The starting design is a 66-residue minibinder whose two helices lie against a largely helical surface of its target, an Rrf2 family transcriptional regulator from Eubacteriales.

Target sequence: MQLNIATDYAVRIVIYMAKQRRIVSSRELSENLKISQPFIYKIMRKLNHAGILAINTGIHGGYILQKETEQINLFEIMDTMERTMKWNRCLEDDRYCSCFATEACRLRETYLKMQEHFENELKETTIQKIIK

Starting binder sequence: SSIRRFAEEFFARAFRSLAEYYREAAREFRSAGSAESRRAARALEELFESLLSFLRQLLLTLIRNN

Computed backbone of the complex, before any changes:
Amino acid sequence: MQLNIATDYAVRIVIYMAKQRRIVSSRELSENLKISQPFIYKIMRKLNHAGILAINTGIHGGYILQKETEQINLFEIMDTMERTMKWNRCLEDDRYCSCFATEACRLRETYLKMQEHFENELKETTIQKIIK
Amino acid sequence: SSIRRFAEEFFARAFRSLAEYYREAAREFRSAGSAESRRAARALEELFESLLSFLRQLLLTLIRNN
Repeated sequence: MQLNIATDYAVRIVIYMAKQRRIVSSRELSENLKISQPFIYKIMRKLNHAGILAINTGIHGGYILQKETEQINLFEIMDTMERTMKWNRCLEDDRYCSCFATEACRLRETYLKMQEHFENELKETTIQKIIK
Repeated sequence: SSIRRFAEEFFARAFRSLAEYYREAAREFRSAGSAESRRAARALEELFESLLSFLRQLLLTLIRNN
């Protein structure tokens, strides 16, 4: 599974904004992160819809984080930007998986636990911990 | 930088946790000895390698200085 380029950019955008602690424009983000403004608009719309940032209007309009950096973690950013956080198709189609104690069911259980370990590491990784 | 140091510590911790779980689970599947269990062990190895590749990409995302 490859990290989506939009997810990579979203994480970098949120870290940048957390370090600035002020409203930032799409132009500032584009220049500092080397991301095209149209792509920034697409990413910011998703992050705004997820409640991670707000759009401020007016003379000094732009984007600002909507939550404290202690309340933003890597999992929610990645979950917002990725089509799925499931590492295996079986985890999404588990209604088709037979659980008659076959090796397939044991494999699925192992996948679920590895998925949980990974998700917990991401959820514990707040933006505050990253920038501190 | 502090972000780089954090990212390296995060990667090391996440890798160690996943690797320990993977090694225990893979050993159990291999010890069963059936063709089904060996296929399951290979599938688990592929999942672990994918997670490791993803963790490396995330590490690079975090240490990229902008």

The binder's first helix runs along the target from Arg106 to Lys132. Its second helix sets a row of nonpolar side chains against the target's Met78, Trp87, Tyr111, Met114 and Phe118, then makes polar contacts near the target's N-terminus. All structures and outcomes here are computed predictions, untested by experiment. Each mutant is built on and compared with the template, meaning the best design so far.

Q: If the F29L mutant were made, would it lose grip on the target?

A: Yes, its grip is predicted to loosen. Phe29, in the binder's first helix, rests against the target's Arg106 and Leu107, whereas leucine finds no lasting contact. The smaller side chain probably cannot reach the surface that the ring covers, and a new contact between binder Ala25 and target Thr110 does not make up for it. The starting design remains the template.

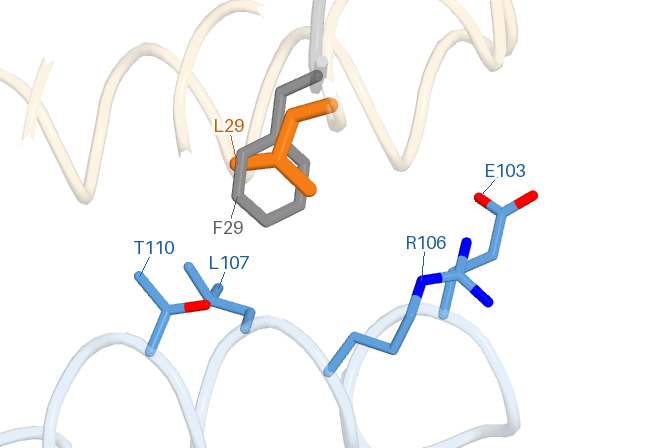
F29L is shown with the old side chain in gray, the new one in orange, and target residues Glu103, Arg106, Leu107 and Thr110 in blue. Here and below, any dashes link polar atoms that lie close in one sampled model; some don't hold up in repeat predictions, and the text doesn't count them.

Q: Is the E36Y mutant a weaker or stronger partner for the target?

A: Apparently neither, according to the prediction. Glu36, in the binder's second helix, lies against the target's Glu103. Tyrosine keeps that contact and also reaches target Ala104. Removing a negative charge beside another might seem useful, but it brings no clear benefit here, and the mutation is not kept.

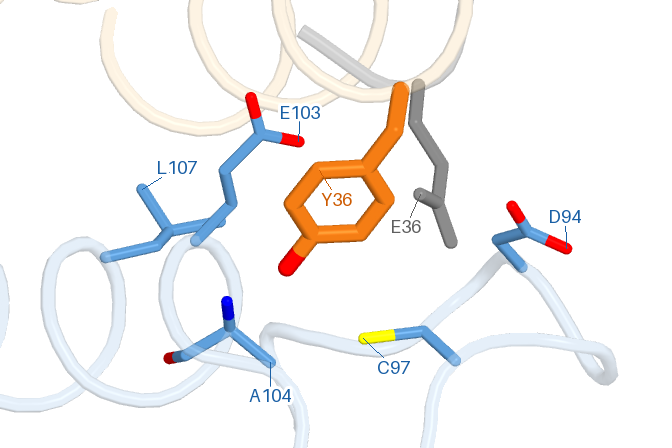
E36Y is shown with target residues including Glu103, Ala104 and Leu107.

Q: Can L51S be regarded as beneficial for engagement of the target?

A: No, it is predicted to be highly detrimental. Leu51, midway along the binder's second helix, nestles among the target's Trp87, Met114 and Phe118. Serine retains only Trp87, and binder Phe48 also loses target Met114. A small polar group likely leaves this hydrophobic patch poorly filled, so leucine stays.

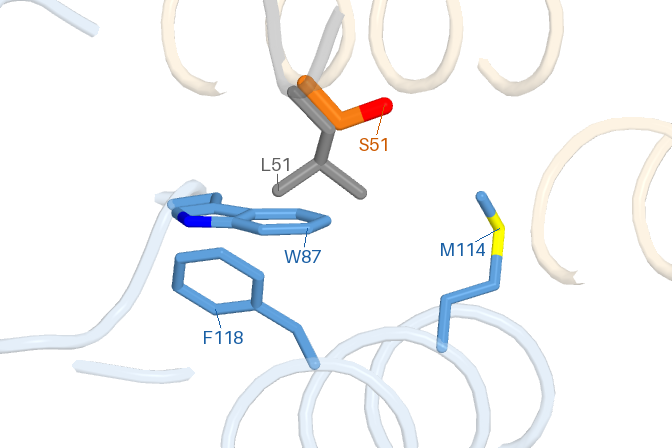
L51S is shown with the target's Trp87, Met114 and Phe118.

Q: Does Q57L hurt or help binding to the target?

A: It hurts predicted binding. Gln57, in the binder's second helix, forms hydrogen bonds to the target's Gln2 and the backbone of its Leu3. Leucine still touches Leu3, but its side chain can neither donate nor accept a hydrogen bond, which probably explains the loss. The template is unchanged.

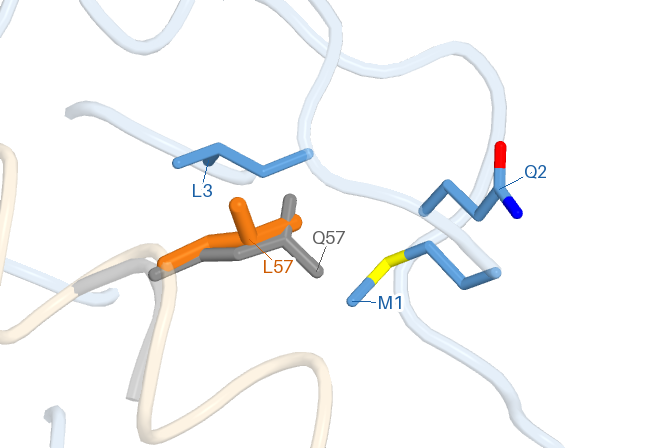
Q57L is shown beside the target's Met1, Gln2 and Leu3.

Q: Does binding rise after A40T?

A: No, computed binding falls. Ala40, in the binder's second helix, only grazes the target's Leu107. Threonine makes fuller contact, but binder Phe29 loses that same leucine, and the backbone of binder Ala43 loses its hydrogen bond to target Tyr111. Threonine branches close to the backbone and may sit awkwardly in this helix, disturbing its neighbours. Alanine is retained.

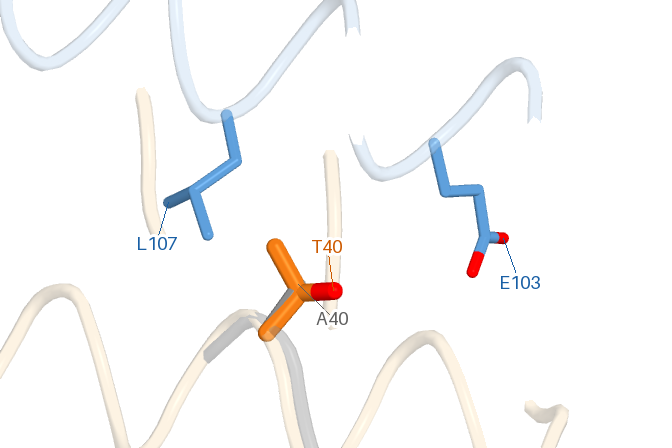
A40T is shown with the target's Glu103 and Leu107.

Q: Would the L55E mutant lose grip on the target?

A: Yes, its modelled grip loosens. Leu55, in the binder's second helix, leans on the target's Phe118, which glutamate scarcely reaches. The salt bridge from binder Arg13 to target Glu121 also disappears. A carboxylate is probably a poor match for this aromatic surface, since it is costly to strip of water. The mutation is dropped.

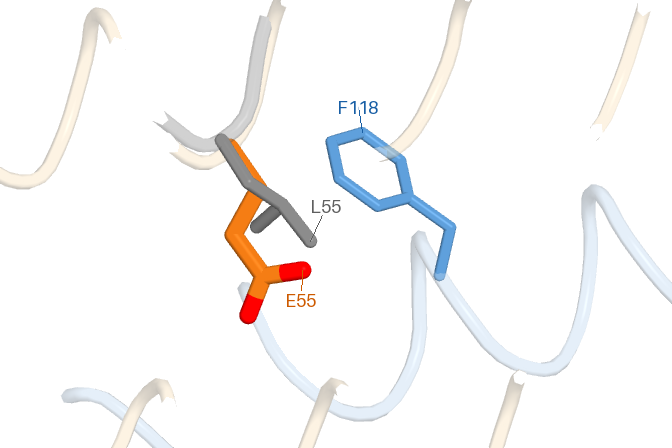
L55E is shown next to the target's Phe118.

Q: Does A43L make the binder a weaker or stronger partner?

A: Neither, it appears from the prediction. Ala43, in the binder's second helix, hydrogen bonds to the target's Tyr111 through its backbone, so leucine can do the same. The larger side chain also meets target Leu107, but the added contact brings no evident gain, and the template keeps alanine.

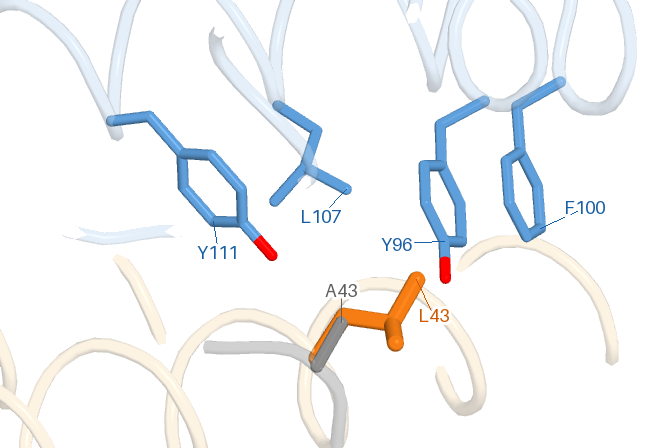
A43L is shown with the target's Tyr96, Phe100, Leu107 and Tyr111.

Q: Can L51M be considered beneficial for engaging the target?

A: Yes, it is predicted to be beneficial. Methionine keeps leucine's contacts with the target's Trp87 and Met114, though not with Phe118 in this model. Elsewhere, binder Phe10, Ala40 and Leu44 gain contacts with target Thr125, Leu107 and Met114, respectively, while the hydrogen bond from binder Ala43 to target Tyr111 is lost. Together with the serine result, this suggests that the site needs a sizeable nonpolar side chain, and that a flexible one lets the helices settle better. This mutant becomes the template.

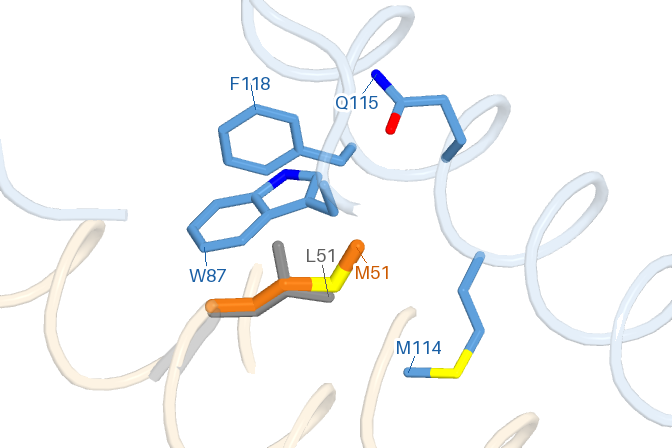
L51M is shown with the target's Trp87, Met114, Gln115 and Phe118.

Q: Does N65Q hurt or help the binder's hold on the target?

A: Neither, as modelled. Asn65, in the binder's C-terminal loop, just brushes the target's Arg12. The longer glutamine hydrogen bonds to that residue's backbone and lies against both it and target Ile15. Contacts made by a chain end may be too easily broken to add much. The mutation is not carried forward.

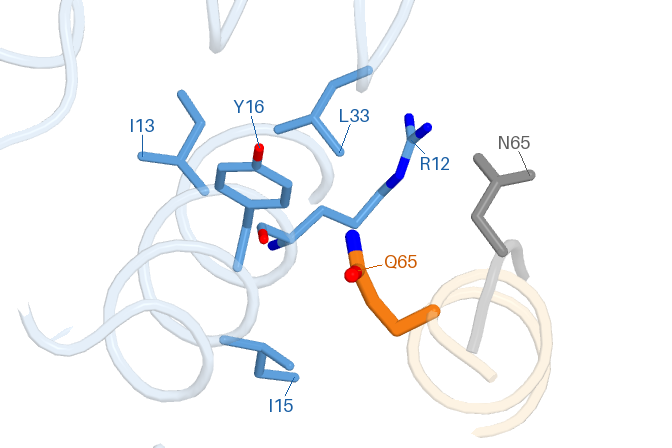
N65Q is shown with target residues including Arg12 and Ile15.

Q: Does binding increase after L58V?

A: Yes, predicted binding rises. Leu58, in the binder's second helix, contacts the template's target at Leu74 and Met78, and valine keeps only Met78. However, binder Phe10 now reaches target Leu122, and binder Phe54 reaches target Met85. A shorter side chain that is still nonpolar may allow these rings to seat more closely. L58V joins L51M in the template.

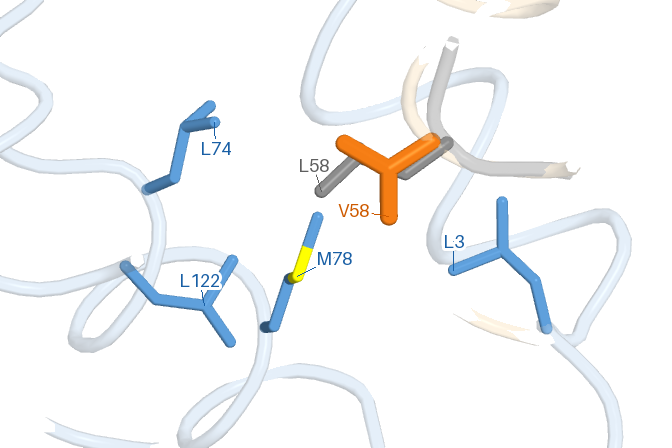
L58V is shown with the target's Leu3, Leu74, Met78 and Leu122.

Q: If the S50D mutant were made, would its grip loosen?

A: No, its grip is expected to stay about the same. Ser50, in the binder's second helix, touches the target's Trp87, and aspartate does likewise. The new charge can presumably remain exposed to water, costing little and adding little. Serine stays.

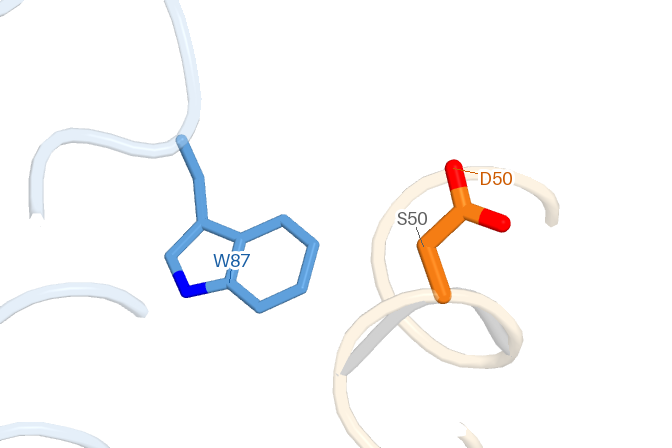
S50D is shown beside the target's Trp87.

Q: Is the R64K mutant a weaker or stronger partner for the target?

A: Apparently neither, in the computed complex. Arg64, in the binder's C-terminal loop, forms a salt bridge with the target's Asp8 but sits near the like charge of target Arg12. Lysine preserves the bridge and still touches Arg12, without the close approach of charges. Either positive residue seems to serve, and the template keeps arginine.

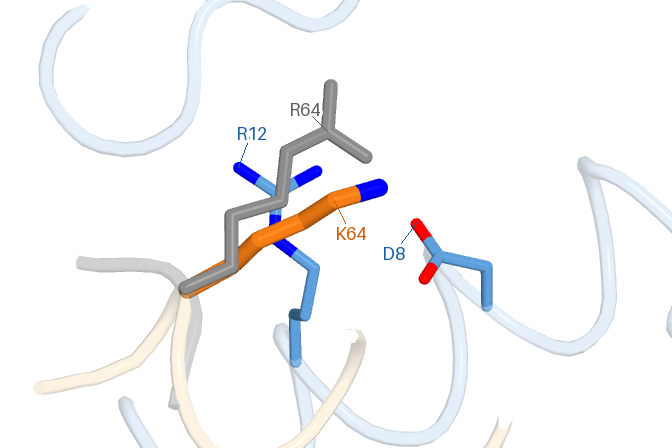
R64K is shown with the target's Asp8 and Arg12.

Q: Can L18H be regarded as beneficial for engagement of the target?

A: No, the prediction is that it is detrimental. Leu18, in the binder's first helix, lies against the target's His117, while histidine meets target Phe118 instead. Binder Phe10, Tyr21 and Phe48 lose contacts with target Thr125, Thr110 and Met114, respectively. The more polar, flat ring may unsettle the surrounding packing, so leucine is retained.

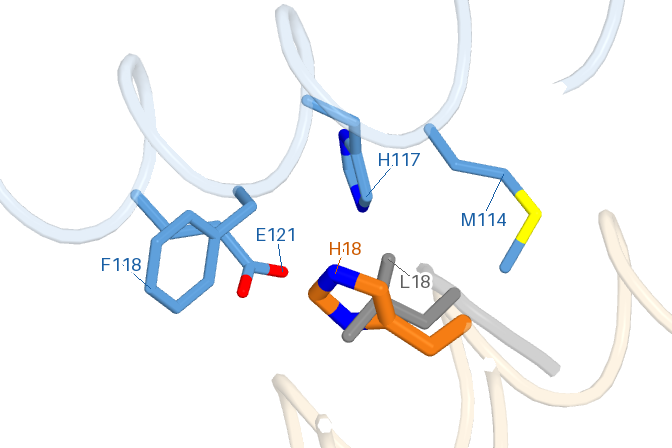
L18H is shown with the target's Met114, His117, Phe118 and Glu121.

Q: Does L62Q hurt or help binding to the target?

A: It hurts predicted binding severely. Leu62, near the end of the binder's second helix, sits against the target's Ile130. Glutamine only skims target Leu74, Thr125 and Ile130, and binder Phe10 loses target Leu122. The likely cause is a polar amide placed in a mostly nonpolar recess, without hydrogen bonds to repay its burial. The template stands.

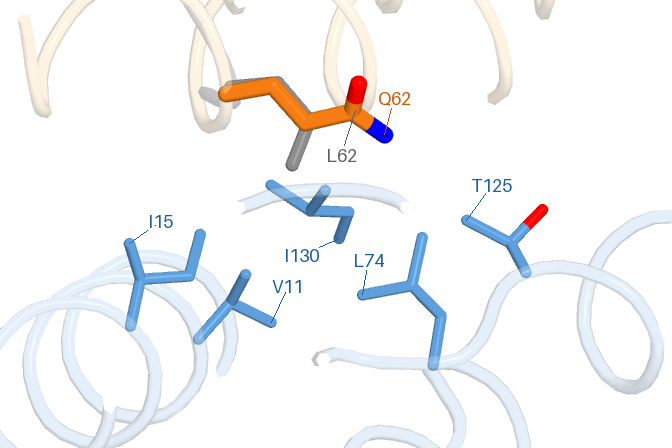
L62Q is shown with target residues including Leu74, Thr125 and Ile130.

Q: Does binding rise after S2H?

A: No, computed binding stays flat. In the template, Ser2, at the start of the binder's first helix, makes only glancing contact with the target's Lys132. Histidine rests against that lysine and hydrogen bonds to the backbone of target Lys129 and Ile130. Near the ends of both chains, such bonds may merely replace ones made with water. The mutation is left out.

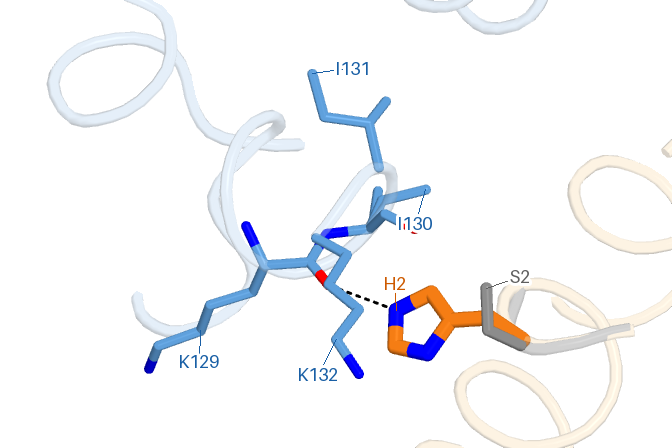
S2H is shown with the target's Lys129, Ile130, Ile131 and Lys132.

Q: Would the R13A mutant lose grip on the target?

A: No, its predicted grip is about the same. Arg13, in the binder's first helix, forms a salt bridge with the target's Glu121 in the starting design, but hardly meets it in the current template. Alanine is similarly marginal, so there seems to be little left to lose. The template does not change.

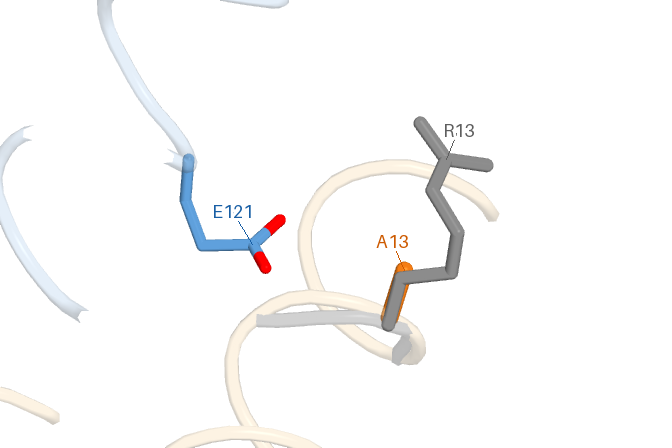
R13A is shown near the target's Glu121.

Q: Does Y21Q make the binder a weaker or stronger partner?

A: Neither, the model suggests. Tyr21, in the binder's first helix, spreads across the target's Thr110, Lys113, Met114 and His117, and glutamine keeps only His117. Binder Leu18 gains target Phe118, but the contacts do not really explain why losing so much packing costs so little. Tyrosine stays.

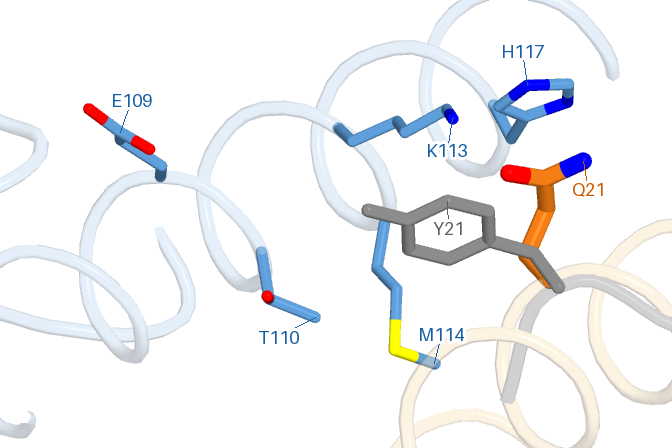
Y21Q is shown with target residues including Thr110, Lys113, Met114 and His117.

Q: Can A40W be considered beneficial for engaging the target?

A: No, it is predicted to be inconsequential. In the template, binder Ala40 touches the target's Leu107, and tryptophan extends to target Arg106 as well. Binder Leu18 and Tyr22 gain target Met114 while binder Leu44 loses it, and binder Glu36 and Ser37 let go of target Glu103. Gains and losses may cancel. Since this large ring is tolerated, size alone is unlikely to explain the threonine result, although the templates differ. The mutation is not kept.

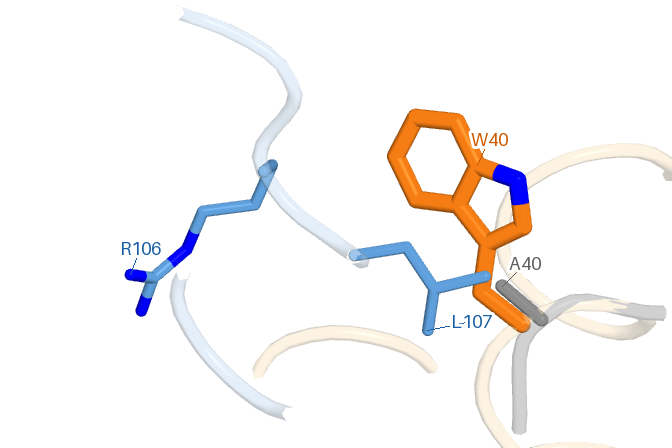
A40W is shown with the target's Arg106 and Leu107.

The best design overall is L51M/L58V, which is predicted to bind far better than the starting design and has a confidently modelled interface.

Final binder sequence: SSIRRFAEEFFARAFRSLAEYYREAAREFRSAGSAESRRAARALEELFESMLSFLRQVLLTLIRNN

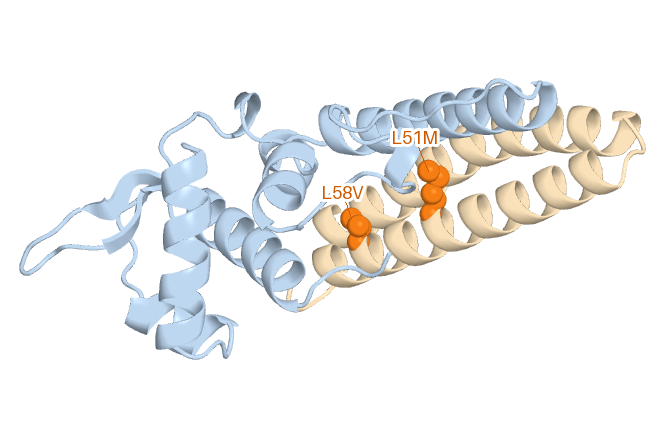
The whole final complex is shown with the target in pale blue, the binder in pale orange and the L51M/L58V side chains as orange spheres.

The predictions favor a binder that covers this target's hydrophobic surface with well-fitted nonpolar side chains, mainly from the second helix. They favor methionine at binder position 51 against the target's Trp87 and Met114, leucine at 55 against its Phe118, the compact valine at 58 against its Met78, and leucine at 62 against its Ile130. Binder Leu44, Leu47 and Phe54 also make broad contact, though no mutant tests them. Around this core, the binder does better with leucine than histidine at 18, with an aromatic ring at 29, and with a hydrogen-bonding glutamine at 57.

The predictions argue against polar or charged replacements in the core, above all at binder positions 51 and 62, and against threonine at 40. Added contacts at positions 2, 36, 43 and 65 make little difference, so modelled binding appears to depend more on the fit of the core than on extending the rim.